Mutating an antibody Fv against a bacterial SH3 domain-containing protein

The target is a bacterial SH3 domain-containing protein, or one domain of it: METKSYLVVQAHTSAYPEPITFEKGAPLVIGEKYEGPEDWDDWFFCDTPGQRGGWVPAQLIEVINGTNARARDDYTAKELNVREGDALLGLKILNGWCWCSNPDSSESGWVPLANLRETCP

The starting Fv, with its heavy chain (HC) and light chain (LC) each numbered sequentially: VH: EVQLVESGGGLVQPGGSLRLSCAASGFLVEYHILHWVRQAPGKGLEWVASIDPFEDDISYADSVKGRFTISADTSKNTAYLQMNSLRAEDTAVYYCARQPPYDSGSGLRKQPRHYWGQGTLVTVSS VL: DIQMTQSPSSLSASVGDRVTITCRASQSIEDELAWYQQKPGKAPKLLIYSATTLESGVPSRFSGSRSGTDFTLTISSLQPEDFATYYCQQYDSNPWTFGQGTKVEIK

Co-folded model of the target and the binder:
Amino acid sequence: METKSYLVVQAHTSAYPEPITFEKGAPLVIGEKYEGPEDWDDWFFCDTPGQRGGWVPAQLIEVINGTNARARDDYTAKELNVREGDALLGLKILNGWCWCSNPDSSESGWVPLANLRETCP
Amino acid sequence: EVQLVESGGGLVQPGGSLRLSCAASGFLVEYHILHWVRQAPGKGLEWVASIDPFEDDISYADSVKGRFTISADTSKNTAYLQMNSLRAEDTAVYYCARQPPYDSGSGLRKQPRHYWGQGTLVTVSS
Amino acid sequence: DIQMTQSPSSLSASVGDRVTITCRASQSIEDELAWYQQKPGKAPKLLIYSATTLESGVPSRFSGSRSGTDFTLTISSLQPEDFATYYCQQYDSNPWTFGQGTKVEIK
Repeated sequence: METKSYLVVQAHTSAYPEPITFEKGAPLVIGEKYEGPEDWDDWFFCDTPGQRGGWVPAQLIEVINGTNARARDDYTAKELNVREGDALLGLKILNGWCWCSNPDSSESGWVPLANLRETCP
Repeated sequence: EVQLVESGGGLVQPGGSLRLSCAASGFLVEYHILHWVRQAPGKGLEWVASIDPFEDDISYADSVKGRFTISADTSKNTAYLQMNSLRAEDTAVYYCARQPPYDSGSGLRKQPRHYWGQGTLVTVSS
Repeated sequence: DIQMTQSPSSLSASVGDRVTITCRASQSIEDELAWYQQKPGKAPKLLIYSATTLESGVPSRFSGSRSGTDFTLTISSLQPEDFATYYCQQYDSNPWTFGQGTKVEIK
């Protein structure tokens, strides 16, 4: 996994403050499979106790039986609030979003890749 | 894998009571909004009630307030509609439906699909 | 409550005709509108949700569109199996509200 530097070229503010978030081993209930036009990995809408559900990558889902499952790893759908001109470290890209860290605020989260420009070292 | 199965419909006399069940799979009832919608013979669709167990938010149509009670049993993953003081105009097929959840999660901005059960018939007749 | 005004209440058409059904919401509901098809003695069948998104397995002759608070269901070339009653539904807010229905009959 290669860390890359990004400059925010368009601000992003999360509109939805309660993204699905869980730790490894959390119980999951598997719902509908995402059936969109995008060409990327399978996603399932999952519920987990204590919060409203969300889309979870299939790679993180360990099926126990039927719709009962558990999390293979920690996960959050949290998005990062960023302003134009912010410098970010990007750790991984998923489906047009980048998991970024803001070194000034010590916060991490997903940012739309279209709102970022990779900066050369 | 999301399913809703209604049960408990039947024939009942005016003034009687009946409890409908909506058994859910593929999601946890506690974290979703469920609705009851009915359709009288030859008529359109009429919203009856909704429950959001997570926010403790319950709403009823004016036509059923004080007579019907919506509830959820999270341990059985089932919603209920208790119907009391039934009238002939309550005769309908009763459907259970899940409100599409909203999620802005990483990379995905589309709502999940709508889900409805197949309905259960309630007939109120002398 | 959000009122859904559906028109027409009925129409007669021939196989192959283009059919248009409209719903108007009494206030903004964004794209949170669904269209259903119902045949006699059957449960309603979802055709379109989010105003324009076709449900899986629904023929491509069905389409939905939005202009502000005006929503349209179009059947581009009516088939014998499309004779049914059609309903719109807003799900932007509670209570959910439905149009009164449009019966599509064979001419």

All structures and binding outcomes here come from a predictive model, not from measurement.

Trial 1. The mutations are HC Gly26Asn/Pro112Lys. Gly26 grazes the target around Val29 and Thr67, while Pro112, in CDR-H3, rests on target Glu32, Phe45 and Trp55. Computed binding is about unchanged, so the starting design remains the parent sequence. The pose shifts: Asn26 meets target Thr67 and Lys112 finds no steady partner. HC Gln111 gains contact with target Tyr34 and Trp55, which may compensate.

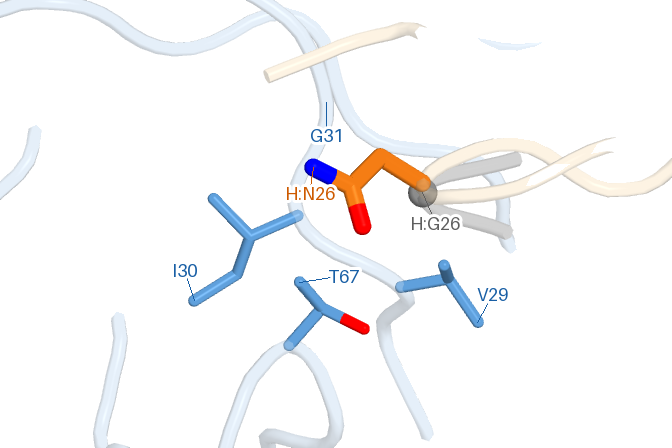
HC Gly26Asn, with the old residue in gray, the new one in orange and target Val29, Ile30, Gly31 and Thr67 in blue. Only one of the repeated predictions is pictured each time, with dashes for its possible hydrogen bonds; only those that persist from model to model count as bonds in the text.

Trial 2. HC Leu28Phe/Gly105Leu changes a CDR-H1 leucine lying against target Val29, Asp47 and Pro49, and a CDR-H3 glycine that skims target Ala77 and Glu79. The pair is expected to hurt and is dropped. Phe28 keeps the old contacts, and Leu105 reaches target Trp43, Trp55 and Trp97, so the contacts do not explain the decline.

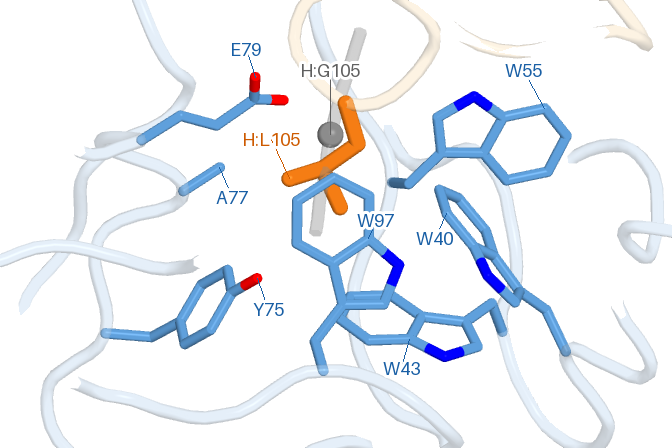
HC Gly105Leu with target Trp43, Trp55, Ala77, Glu79 and Trp97.

Trial 3. In HC Phe54Tyr/Arg109Asn, the original CDR-H2 phenylalanine leans on target Arg52, and the CDR-H3 arginine only brushes target His12. Computed binding goes up, and both mutations enter the parent sequence. Tyr54 adds contact with target Gln51. Asn109 settles against target Tyr16 and Pro19 and hydrogen bonds to Glu79 and the Ala77 backbone. A short amide may fit these polar groups better than a long arginine, though either mutation could be responsible.

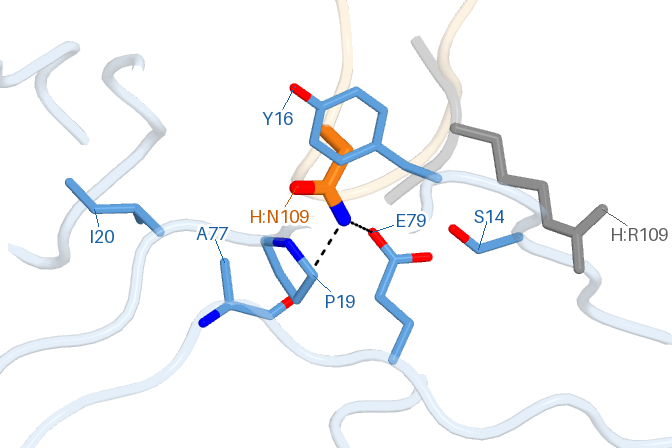
HC Arg109Asn, with the old binder overlaid on the new pose, beside target Tyr16, Pro19, Ala77 and Glu79.

Trial 4. HC Gly105Leu/Gly107Glu adds side chains to CDR-H3, where Gly105 has no lasting contact and Gly107 lightly touches target Trp40, Glu79 and Trp97. The change is predicted to be harmless but brings no gain, and it is not kept. Leu105 nestles among target Trp43, Trp55, Trp97 and Trp110, and Glu107 meets target Trp40. HC Leu108 loses its contact with target Ala77 and its backbone bond to Glu79, so the loop may simply be trading interactions.

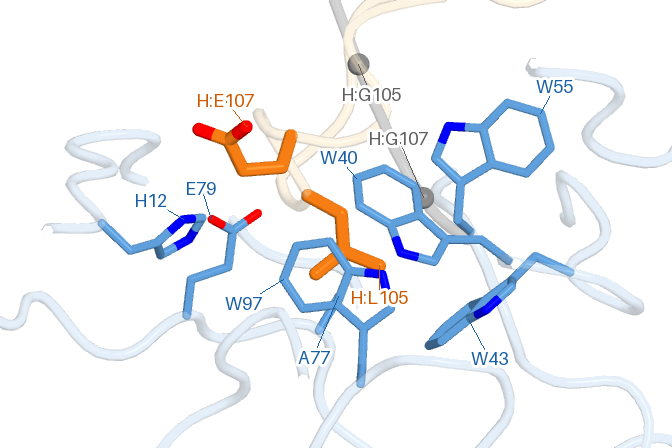
HC Gly105Leu/Gly107Glu, with the old binder overlaid on the new pose, near target Trp40, Trp43, Trp55, Glu79 and Trp97.

Trial 5. Next is HC Phe27Leu/Leu108Gln. Phe27 grazes target Val29 and Asp47, while Leu108 lies against target Trp40, Trp43, Ala77, Glu79, Trp97 and Trp110. Computed binding goes down, and the parent sequence stands. Leu27 makes the same faint contacts, but Gln108 retains only target Trp97, and neighboring HC Asn109 loses hydrogen bonds. A polar amide is probably a poor substitute for leucine in this aromatic cluster.

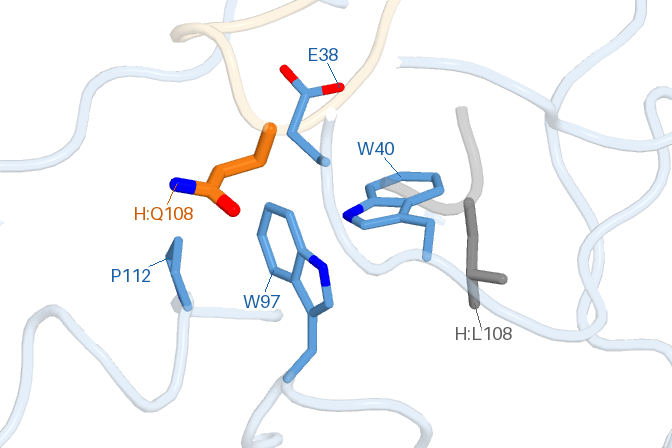
HC Leu108Gln, with the old binder overlaid on the new pose, alongside target Glu38, Trp40 and Trp97.

Trial 6. HC His32Asp/LC Ser56Tyr alters both chains. His32 touches target Phe45 and hydrogen bonds to Asp47, while Ser56, in CDR-L2, bonds to the backbone of target Glu35. The combination is predicted to be harmful and is set aside. Asp32 puts a negative charge beside target Asp47, likely replacing a favorable bond with repulsion. LC Tyr56 still touches target Glu35 but lacks the hydrogen bond, which may also matter.

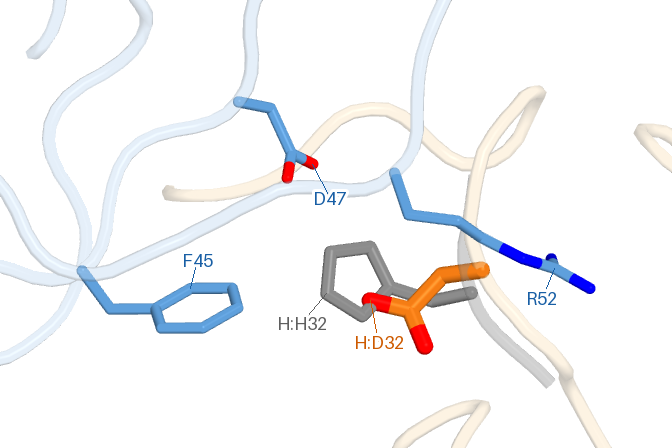
HC His32Asp with target Phe45, Asp47 and Arg52.

Trial 7. HC Arg98Ile/Leu108Lys replaces the arginine that forms a salt bridge with target Glu32 and the leucine in the target's tryptophan cluster. Computed binding goes down sharply, and neither mutation is kept. Ile98 has no steady partner, and Lys108 merely brushes target Tyr34. Losing both a charge pair and a hydrophobic anchor plausibly accounts for the size of the drop.

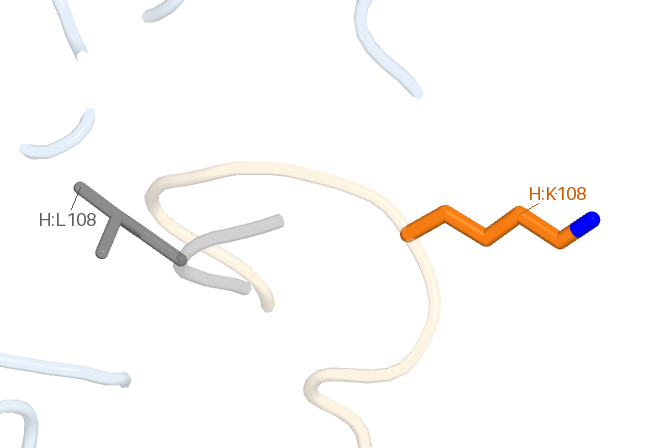
HC Leu108Lys, with the old binder overlaid on the new pose and no target residue within drawing range.

Trial 8. In HC Leu28Arg/Arg98Leu, the outgoing leucine covers target Val29, Asp47 and Pro49, and the outgoing arginine pairs with target Glu32. This is expected to hurt a great deal, so the parent sequence is retained. Arg28 keeps target Val29 and a backbone bond to Asp47 but leaves Pro49, and Leu98 makes no stable contact. HC Arg113 now pairs with target Glu32, apparently without making up the loss. Arg98 is replaced in both this trial and the previous one, which suggests that it matters, although it is not changed alone.

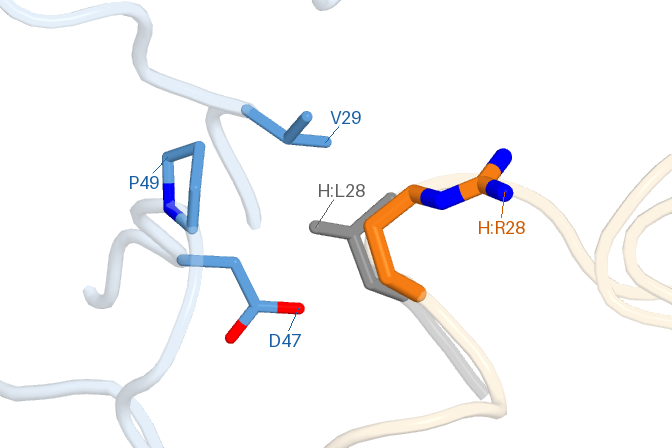
HC Leu28Arg with target Val29, Asp47 and Pro49.

Trial 9. The mutations are HC Tyr31Gly/Gly107Gln. Tyr31 lies along target Pro49, Gly50 and Gln51, and Gly107 skims target Trp40, Glu79 and Trp97. Computed binding holds about level, and the pair is not adopted. In a shifted pose, Gly31 keeps only a backbone bond to target Arg52, while Gln107 contacts target Trp43 and Trp97 and hydrogen bonds to Tyr75. Gains in one loop may offset losses in the other.

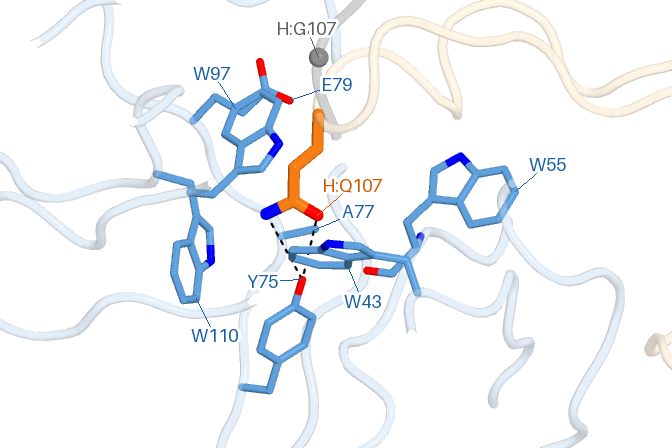
HC Gly107Gln with target Trp43, Tyr75, Glu79 and Trp97.

Trial 10. HC Asp103Gly/Gly105Leu changes two CDR-H3 residues that have no steady target contact in the parent sequence. The pair is predicted to be helpful and is carried forward. Leu105 fits against target Trp43, Ala77, Glu79, Trp97 and Trp110, Gly103 lightly touches the target around Tyr16 and Trp55, and HC Tyr102 gains a backbone bond to target Tyr16. The same leucine came with no benefit in trials 2 and 4, so its value appears to depend on context. Glycine at 103 may give the loop the flexibility to seat it well.

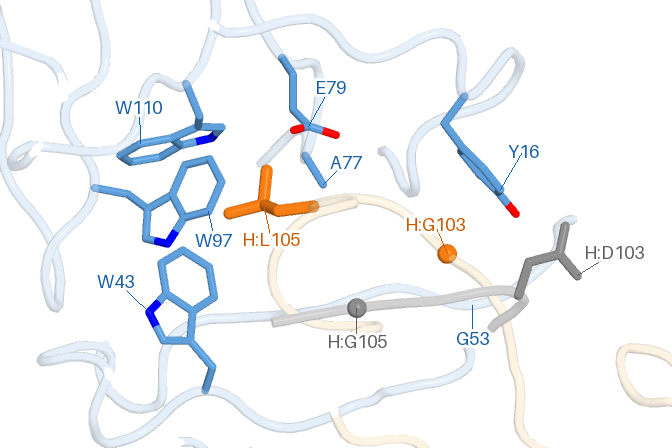
HC Asp103Gly/Gly105Leu, with the old binder overlaid on the new pose, among target Tyr16, Trp43, Glu79, Trp97 and Trp110.

Trial 11. HC Tyr54Phe/Gly107Glu changes the ring resting on target Arg52 and the glycine that grazes target Tyr34, Trp40, Glu79 and Trp97. The predicted effect is roughly neutral, leaving the parent sequence as it is. Phe54 still contacts target Arg52, and Glu107 lies against target Trp40 and Trp97. Unless the two effects cancel, the tyrosine hydroxyl contributes little.

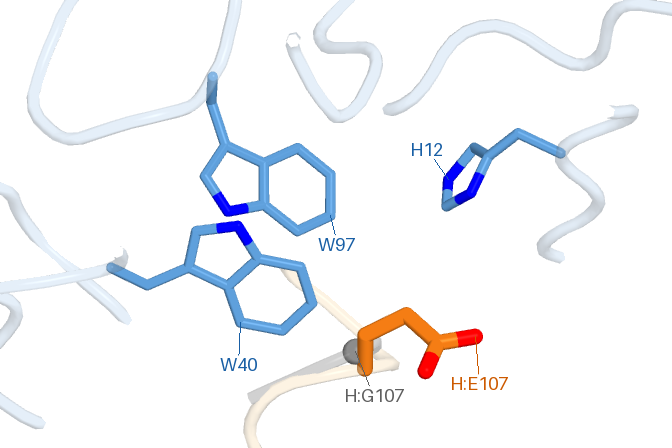
HC Gly107Glu with target His12, Trp40 and Trp97.

Trial 12. HC Gly107Glu/Pro112Leu replaces that same lightly engaged glycine and a proline that by now has no steady contact. Computed binding goes up, making this the parent sequence. Leu112 covers target Glu32, Phe45 and Trp55. Glu107 touches target Trp40 and Trp97 and hydrogen bonds to His12, though it sits near the like-charged Glu79. Earlier pairs containing Glu107 were neutral, so hydrophobic contact from Leu112 is a plausible source of the gain, but the two may act together.

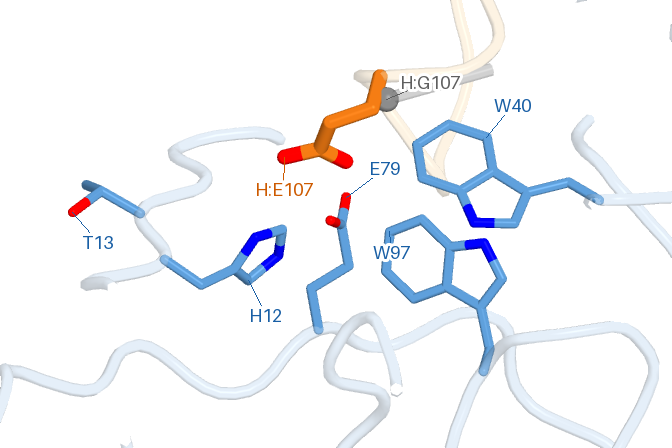
HC Gly107Glu with target His12, Thr13, Trp40, Glu79 and Trp97.

Trial 13. In HC Pro101Asp/Asn109Leu, the proline being replaced sits on target Phe45, and the asparagine now hydrogen bonds to target Trp55. The change is predicted to be harmful and is discarded. Asp101 forms a salt bridge with target Arg52, but HC Asp52 loses its own, and Leu109 only skims target Tyr16. The new charge seems to displace an existing partner, while leucine cannot supply the amide's hydrogen bond.

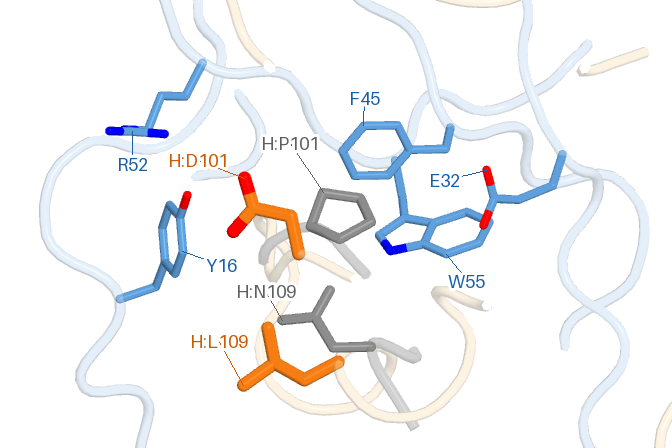
HC Pro101Asp/Asn109Leu with target Tyr16, Phe45, Arg52 and Trp55.

Trial 14. HC Tyr102Glu/Gln111Asn changes a tyrosine whose backbone bonds to target Tyr16 and a glutamine lying along target Tyr34, Glu35 and Gly36. Computed binding scarcely moves, and the parent sequence stays. Glu102 preserves the backbone bond, which presumably needs no particular side chain. Asn111 gives up target Gly36 but hydrogen bonds to the Glu35 backbone, perhaps an even exchange.

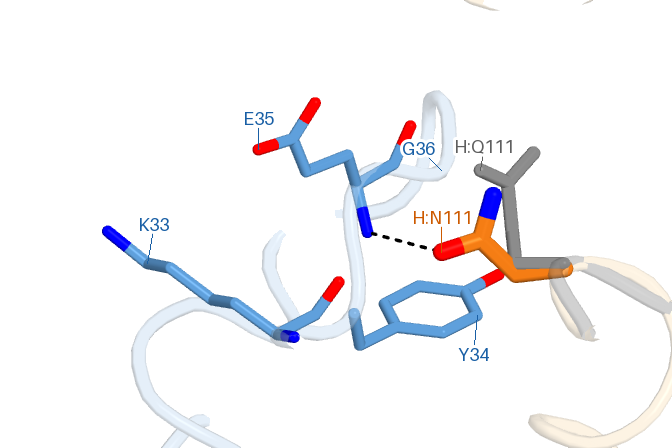
HC Gln111Asn with target Lys33, Tyr34, Glu35 and Gly36.

The best design is the parent sequence from trial 12, carrying HC Phe54Tyr/Asp103Gly/Gly105Leu/Gly107Glu/Arg109Asn/Pro112Leu. Its computed binding is far better than that of the starting Fv, and its interface is predicted with confidence.

Its sequence is: VH: EVQLVESGGGLVQPGGSLRLSCAASGFLVEYHILHWVRQAPGKGLEWVASIDPYEDDISYADSVKGRFTISADTSKNTAYLQMNSLRAEDTAVYYCARQPPYGSLSELNKQLRHYWGQGTLVTVSS VL: DIQMTQSPSSLSASVGDRVTITCRASQSIEDELAWYQQKPGKAPKLLIYSATTLESGVPSRFSGSRSGTDFTLTISSLQPEDFATYYCQQYDSNPWTFGQGTKVEIK

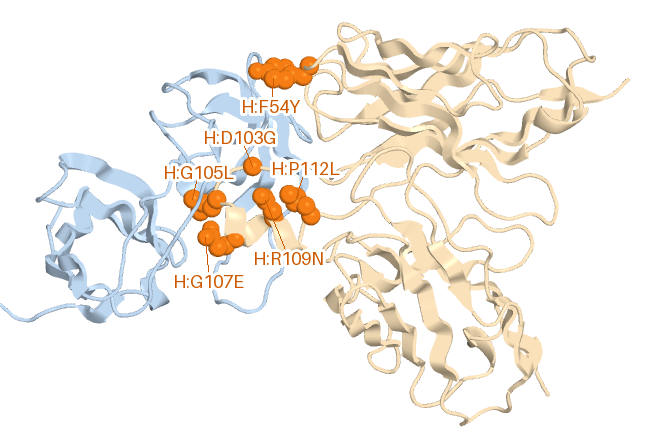
The whole final complex, with the target in pale blue, the binder in pale orange and side chains that differ from the start as orange spheres.

The predictions favor a CDR-H3 that brings hydrophobic side chains to the target's aromatic surface: leucines at HC 105 and 108 for the cluster around Trp43 and Trp97, and at HC 112 for Phe45 and Trp55. These do best alongside glycine at HC 103 and a small hydrogen-bonding amide at HC 109, while HC 107 tolerates glutamate or glutamine.

Around that core, the predictions favor complementary partners for the target's charges: HC Arg98 for Glu32, HC His32 for Asp47, and HC Asp52 and Glu55, with an aromatic ring at HC 54, for Arg52. They also favor keeping leucine at HC 28. They disfavor polar or charged residues at HC 108, aliphatic ones at HC 98 or 109, and acids at HC 32 or 101. Because every mutation is tested in a pair, each of these single-position preferences remains an inference.